# Mutating a nanobody against a DUF1934 domain-containing protein

The starting design is a nanobody that rests all three CDR loops, and some framework, against strands and loops of its target, a DUF1934 domain-containing protein. Every structure and effect on binding here is computed rather than measured.

Target sequence: MPGERPALIQVVSLQRDGRQEETALRRTYSGALRSLPQGPALAYTETDEQGADTRVLLAAEAEGIRLRREGLCSTDLLLAPGQERASAYETPYGAMELTVRTHEAVWLADGQSARVRLRYDVYVAGELLSQNEIRVACRAKP

Starting nanobody: EVQLVESGGGVVQPGGSLRLSCVASRIIRRLYMIAWYRQTPGNQRDWLATIFHDDRTKYADSVKGRFTVSRDNAKNTVYLQMNSLRPEDTALYYCRDMLRQYWGQGTLVTVSS

Predicted complex (target, then binder):
Amino acid sequence: MPGERPALIQVVSLQRDGRQEETALRRTYSGALRSLPQGPALAYTETDEQGADTRVLLAAEAEGIRLRREGLCSTDLLLAPGQERASAYETPYGAMELTVRTHEAVWLADGQSARVRLRYDVYVAGELLSQNEIRVACRAKP
Amino acid sequence: EVQLVESGGGVVQPGGSLRLSCVASRIIRRLYMIAWYRQTPGNQRDWLATIFHDDRTKYADSVKGRFTVSRDNAKNTVYLQMNSLRPEDTALYYCRDMLRQYWGQGTLVTVSS
Repeated sequence: MPGERPALIQVVSLQRDGRQEETALRRTYSGALRSLPQGPALAYTETDEQGADTRVLLAAEAEGIRLRREGLCSTDLLLAPGQERASAYETPYGAMELTVRTHEAVWLADGQSARVRLRYDVYVAGELLSQNEIRVACRAKP
Repeated sequence: EVQLVESGGGVVQPGGSLRLSCVASRIIRRLYMIAWYRQTPGNQRDWLATIFHDDRTKYADSVKGRFTVSRDNAKNTVYLQMNSLRPEDTALYYCRDMLRQYWGQGTLVTVSS
């Protein structure tokens, strides 16, 4: 399809939940690198230990980087550096509001590859839930 | 590192009651969205009930009126009260932190004569 290419996507996630040491995960996915009207995007699917899928989209936008997750639990975060934004955490069992404070959202691309770095904090009911860092390295497949 | 621990499972006769507990690690300051699931061998985990930090609750149709979820913030604990138990309620019961995506280890409930 024009504007979409198969890609190998490496994701490193670091998360600190208050007084806990960081949890680090490194995963590799077969996904896609896309060209959208507003900028580049990449997409992949996470599968948990129970076999449940979450579709992930990272998309460059004028104000920052959109991180959309769609699965049993869904979010749509616009990570805009220096901003604090509300978003919904949605499940079939109800929703709750998240507040996201973005420190860093950087997208570097050369047409066949992309590197994305995100740093942001998540709050629920005024209380810090987690501090997050996500690093993505994406390369189109030959 | 263990984040959630279920307890309270055991053997009970049909019509009986059990209360399950889900205790969170002291590192978890507040339980915002906790769900109960159960699993029989060879099947997917089935959602049963959810409780939110503001005490909203939701239940699967299969357990409405028989199961009640509640919490005690001082003990960092969520409970599942199971009444009018039936043989088909026999399963391994799990709690799950829906925000942090943690699962407990499970506690076995057996309903038999």

Numbering runs sequentially along each chain, without an antibody scheme. CDR2 lies along target residues Pro92 to Met96, while CDR1 and CDR3 meet target Tyr89 and the region from Val124 to Leu129.

## Step 1: R56F and Q101V

Is the predicted effect of this pair on affinity positive, negative or null? Strongly negative. Binder Arg56 in CDR2 hydrogen-bonds to the target's Ala95 backbone, and Gln101 in CDR3 to target Tyr89. Neither new side chain can make such bonds, which may explain why the variant has no reliable placement.

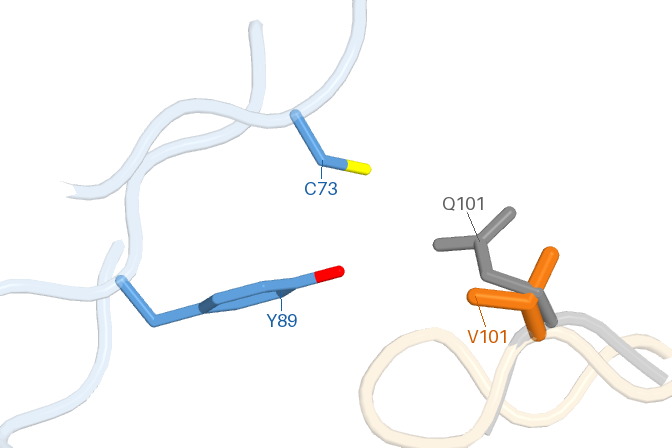
Q101V near target Cys73 and Tyr89, with the old side chain gray, the new one orange and target residues blue. Only one of the repeated predictions is pictured each time, with dashes for its possible hydrogen bonds; the description keeps to bonds found in a majority of the models.

## Step 2: F52V

Is F52V favourable for binding? Yes, it is predicted to be, and it is carried forward. In CDR2, Phe52 covers target Tyr93, Gly94 and Met96, whereas valine touches only Met96. However, binder Met33 trades target Thr91 for Gly94 and Ala95, and binder Thr50 gains a hydrogen bond to the target's Tyr93 backbone. The smaller residue may let these particular neighbours settle closer.

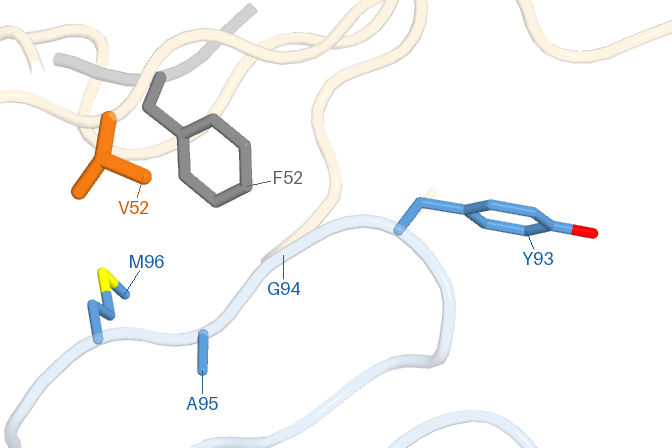
F52V beside target Tyr93, Gly94, Ala95 and Met96.

## Step 3: Y32L

How would binding shift with Y32L? It is expected to weaken, so tyrosine stays. Tyr32 in CDR1 lies against target Met96 and Val124 and hydrogen-bonds to Glu127. Leucine lacks the hydroxyl and keeps only the Val124 contact, a loss that apparently goes uncompensated in this setting.

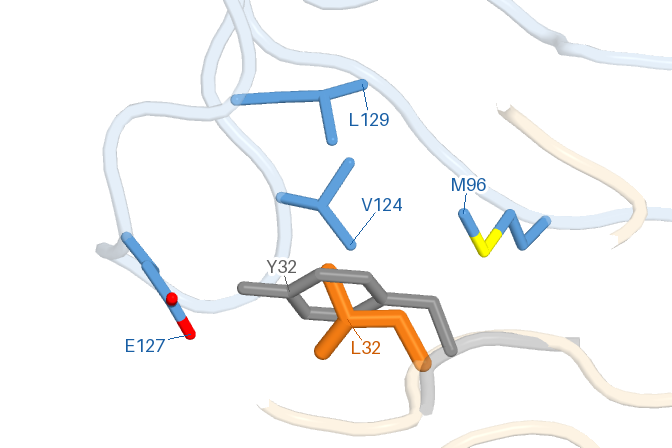
Y32L among target Met96, Val124, Glu127 and Leu129.

## Step 4: R30L, Y32D and L99N

Do these mutations reduce affinity? Yes, predicted affinity falls sharply, and no convincing complex forms. Arg30 in CDR1 gives up the charge that pairs with target Glu127. Binder Tyr32 and CDR3's Leu99, which together cover target Tyr89, Met96, Val124 and Leu129, become small polar residues. Any of the three could be responsible.

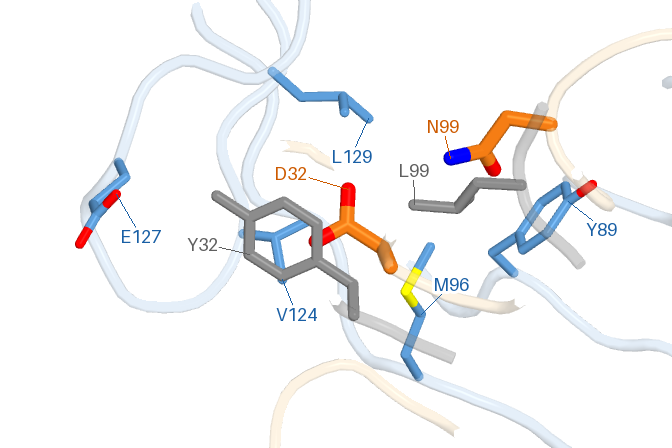
Y32D and L99N with target Tyr89, Met96, Val124, Glu127 and Leu129.

## Step 5: L99E and R100Q

Does this CDR3 variant improve binding? No, modelled binding is about the same, and the pair is not kept. Binder Glu99 still touches target Met96 and Leu129, probably through its methylene groups, and swaps packing on Tyr89 for a backbone hydrogen bond. Binder Arg100 only grazes target Leu129, and glutamine makes no lasting contact.

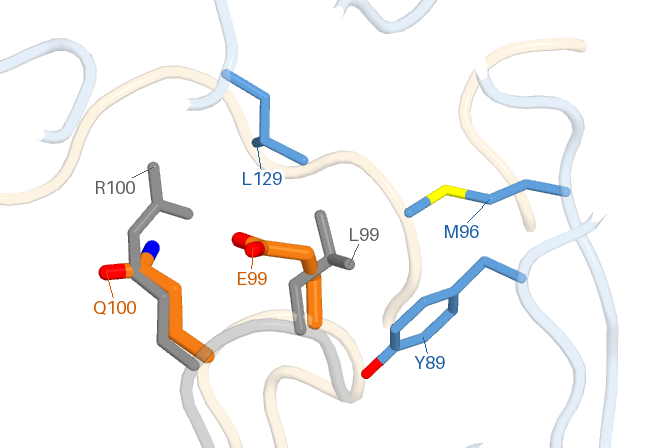
L99E and R100Q near target Tyr89, Met96 and Leu129.

## Step 6: R29A and K58L

Would this pair help or hurt the interaction? It is predicted to help, and both mutations join the best design so far. Arg29 in CDR1 brushes target Arg19, so alanine may relieve repulsion between like charges. In CDR2, Leu58 loses lysine's hydrogen bond to the target's Pro92 backbone but stays against Tyr93, a natural partner for a nonpolar side chain. The two contributions cannot be separated.

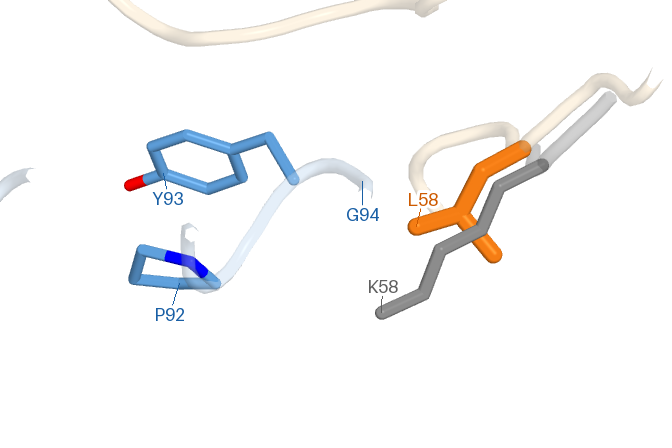
K58L beside target Pro92, Tyr93 and Gly94.

## Step 7: Y32L, M33I and L99I

Is the computed effect of this trio positive, negative or null? Very negative, leaving the binder's position uncertain. Beforehand, Met33 in CDR1 touches target Tyr89, Gly94, Ala95 and Met96, and binder Tyr32 and Leu99 both meet target Met96 and Leu129. The replacements are all hydrophobic, which suggests that hydrophobicity alone is insufficient.

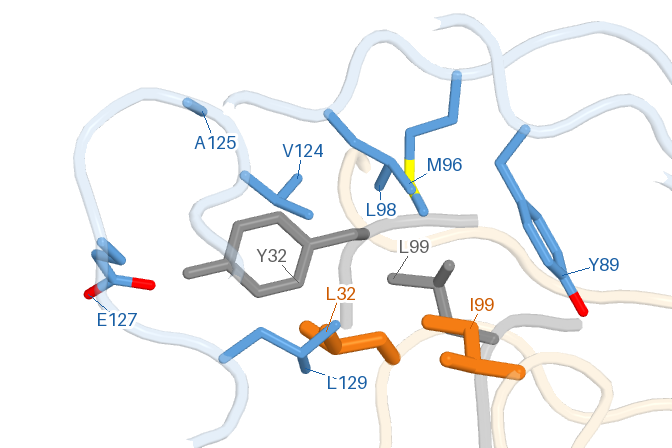
L99I and Y32L with target Tyr89, Met96, Val124, Glu127 and Leu129.

## Step 8: M33I and L99I

Are these two mutations favourable? No, they are predicted to be highly unfavourable, again with no dependable complex, even though binder Tyr32 remains. Isoleucine branches next to the backbone, so at one or both sites it may fit poorly here against target Tyr89 and Met96, which both original residues touch.

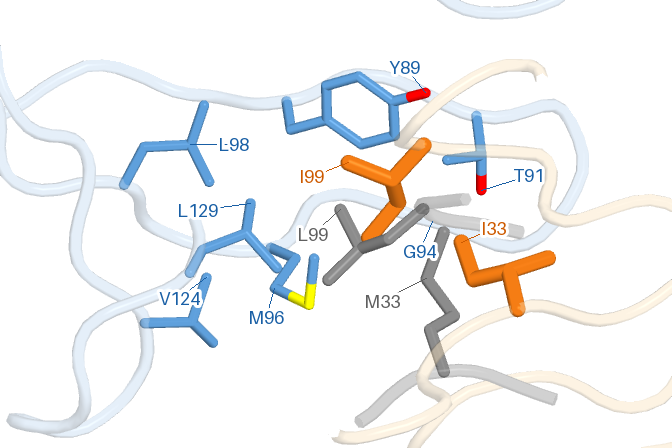
L99I and M33I near target Tyr89, Gly94, Met96 and Leu129.

## Step 9: Y32L and V52F

How would binding respond to this pair? It is expected to weaken, and neither mutation is adopted. Binder Leu32 holds target Val124 but loses tyrosine's contacts with Met96, Glu127 and Leu129. Binder Phe52 adds target Gly94, yet binder Arg56 loses its hydrogen bond to target Ala95. The losses seem to outweigh the gains.

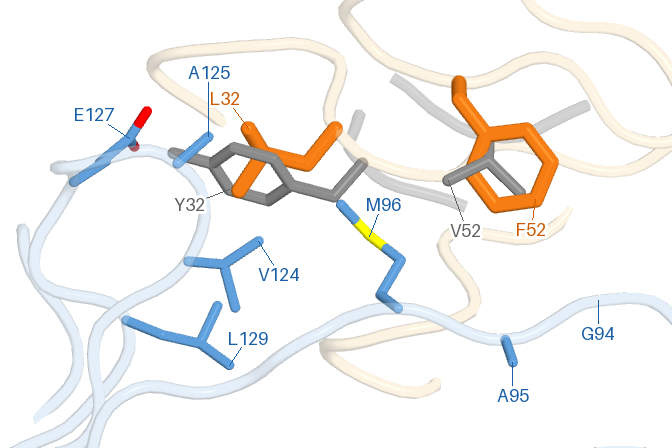
Y32L and V52F with target Gly94, Met96, Val124 and Glu127.

## Step 10: Y32L, M33I and V52F

Does this combination reduce affinity? No, predicted affinity increases, making this the best design so far. Binder Leu32 gives up the bond to target Glu127 but covers Met96, Val124 and Leu129. Binder Ile33 keeps target Tyr89 and Met96, leaving Gly94 and Ala95 to binder Phe52, which also reaches target Tyr93. Framework Tyr37 gains a hydrogen bond to that tyrosine, and binder His53 meets target Met96 and Val124.

Only M33I separates this variant from step 9, so it makes the difference in this background, perhaps because the shorter isoleucine leaves room for phenylalanine.

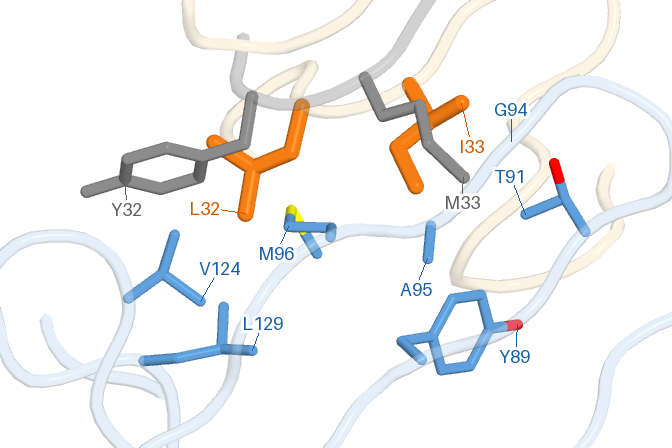
Y32L and M33I against target Tyr89, Met96, Val124 and Leu129.

## Step 11: I28Y, R30Q and F52Q

Is this variant an improvement? No, it is a large predicted regression, without a trustworthy binding position. The mutations disturb CDR1's Ile28 against target Arg19, binder Arg30's salt bridge to target Glu127, and binder Phe52 on the target's Tyr93 loop. Glutamine supplies neither a charge nor a ring, which may contribute.

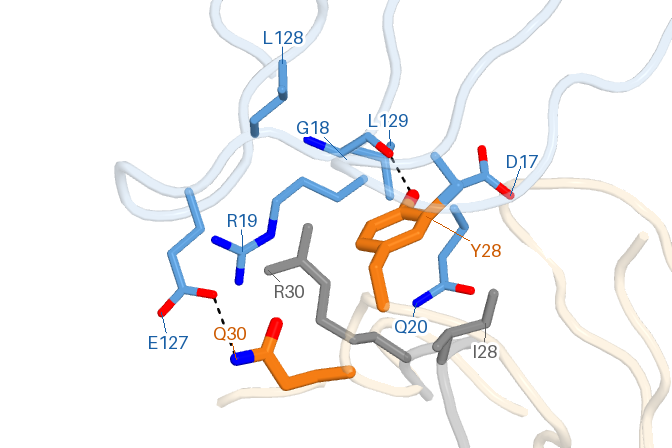
I28Y and R30Q near target Arg19, Glu127 and Leu128.

## Step 12: I33N, T50L and F52G

Would these mutations help or hurt? They hurt modelled binding badly, and no clear arrangement emerges. Binder Ile33 turns polar beside target Tyr89 and Met96, CDR2's Thr50 grows bulkier against target Tyr93, and binder Phe52 loses its side chain. Together they probably dismantle the central packing.

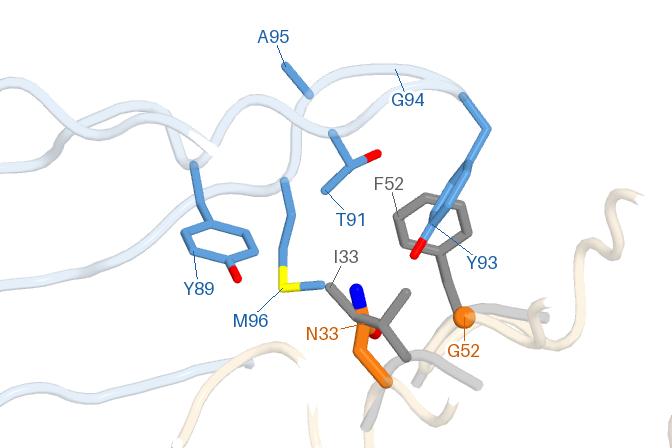
I33N and F52G with target Tyr89, Tyr93, Gly94, Ala95 and Met96.

## Step 13: R30H, F52G and L99H

Is the expected effect on affinity positive, negative or null? Heavily negative, and the binder cannot be placed with confidence. Mostly uncharged, histidine is probably a poor substitute for binder Arg30 at target Glu127. The variant also strips a ring from the target's Tyr93 loop and replaces the leucine against target Tyr89 and Leu129, so no single cause stands out.

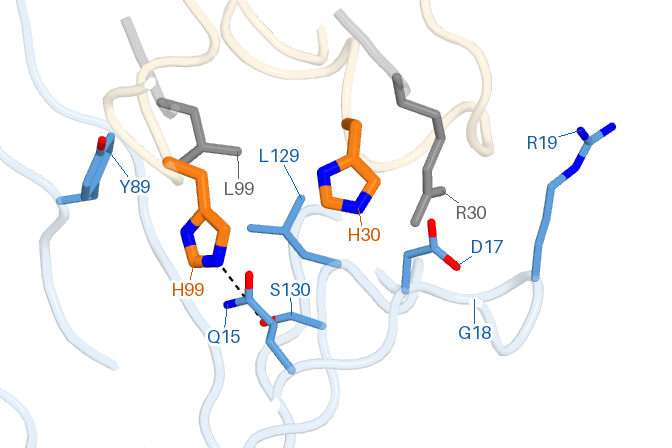
L99H and R30H near target Asp17, Arg19, Tyr89 and Leu129.

## Step 14: R30M and F52I

Is this pair favourable for binding? No, the prediction is markedly unfavourable. Binder Met30 loses arginine's salt bridge to target Glu127 and its hydrogen bond to the Leu128 backbone. Binder Ile52 only skims target Gly94 to Met96, and binder Tyr37 and Leu58 lose hold of target Tyr93. Either mutation could drive the decline.

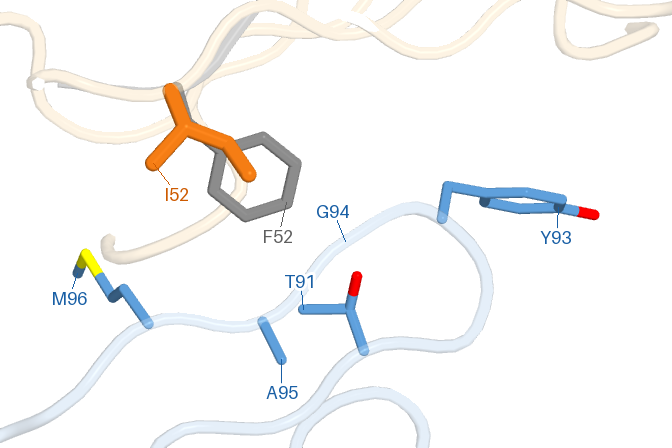
F52I beside target Tyr93, Gly94, Ala95 and Met96.

## Step 15: A35V and L58Y

How would binding shift with these two? It is predicted to weaken. At CDR1 position 35, valine presses on target Tyr93, which alanine hardly reaches. Binder Tyr58, however, largely loses leucine's contact with that ring, and binder Ile28 leaves target Arg19. The added packing apparently fails to compensate.

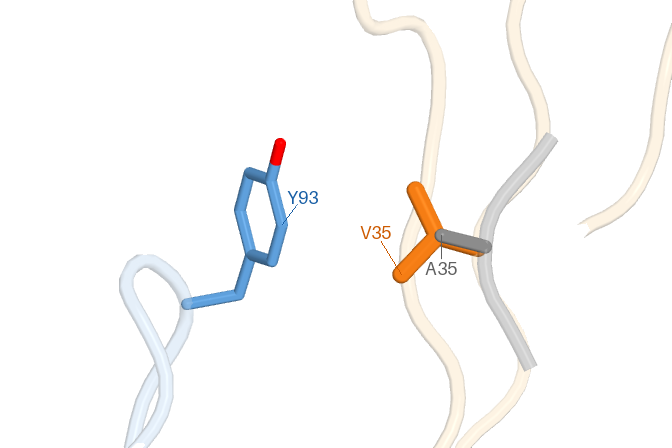
A35V next to target Tyr93.

## Step 16: L99R

Does L99R reduce affinity? Yes, computed affinity drops steeply. Binder Arg99 keeps leucine's contacts with target Tyr89 and Leu129 and adds a salt bridge to Asp17, so the contacts do not explain the result. The binder also shifts position, suggesting that the long side chain is hard to accommodate.

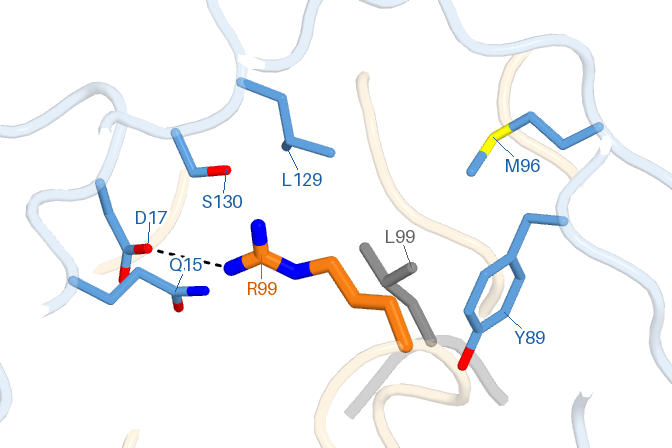
L99R among target Asp17, Tyr89, Met96 and Leu129.

## Step 17: L32M

Does L32M improve binding? No, predicted binding is about level, so leucine stays. Binder Met32 covers the same target residues, Met96, Val124 and Leu129, although binder Phe52 loses target Ala95. This patch seems to accept either nonpolar side chain.

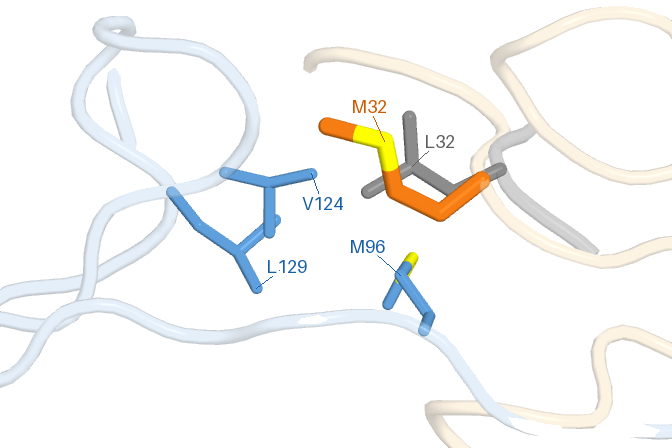
L32M against target Met96, Val124 and Leu129.

## The resulting design and what the target wants

The best design overall comes from step 10 and is predicted to bind far better than the start. It carries R29A, Y32L, M33I and K58L, with binder Phe52 restored.

Final sequence: EVQLVESGGGVVQPGGSLRLSCVASRIIARLLIIAWYRQTPGNQRDWLATIFHDDRTLYADSVKGRFTVSRDNAKNTVYLQMNSLRPEDTALYYCRDMLRQYWGQGTLVTVSS

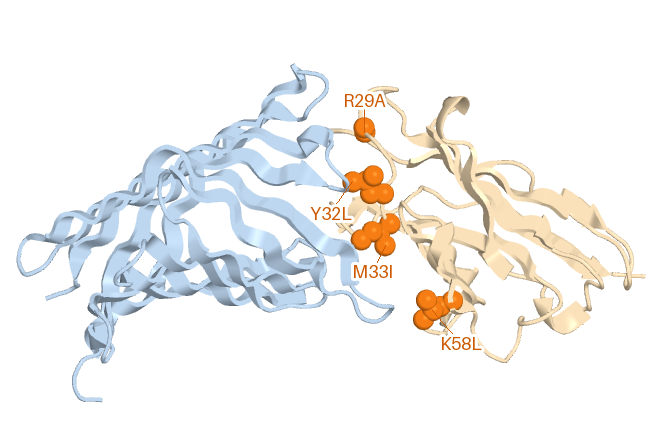
The final complex, with the target pale blue, the binder pale orange and side chains that differ from the start as orange spheres.

The predictions favour closely fitted nonpolar cover over target Tyr89, Met96, Val124 and Leu129, supplied by leucine or methionine at binder position 32, with Ile33 and Leu99. They also favour surrounding target Tyr93 with binder Tyr37, Trp47, Thr50, Phe52 and Leu58. These choices depend on one another: valine is preferred at binder position 52 alongside Tyr32 and Met33, while Leu32 with Phe52 pays off once Ile33 is present.

Binder Arg30, paired with target Glu127, and binder Arg56, bonded to the target's Ala95 backbone, look worth keeping, although neither is mutated alone. The predictions argue against arginine at binder position 99, and against combinations that remove these polar anchors or put glycine and small polar residues into the central packing.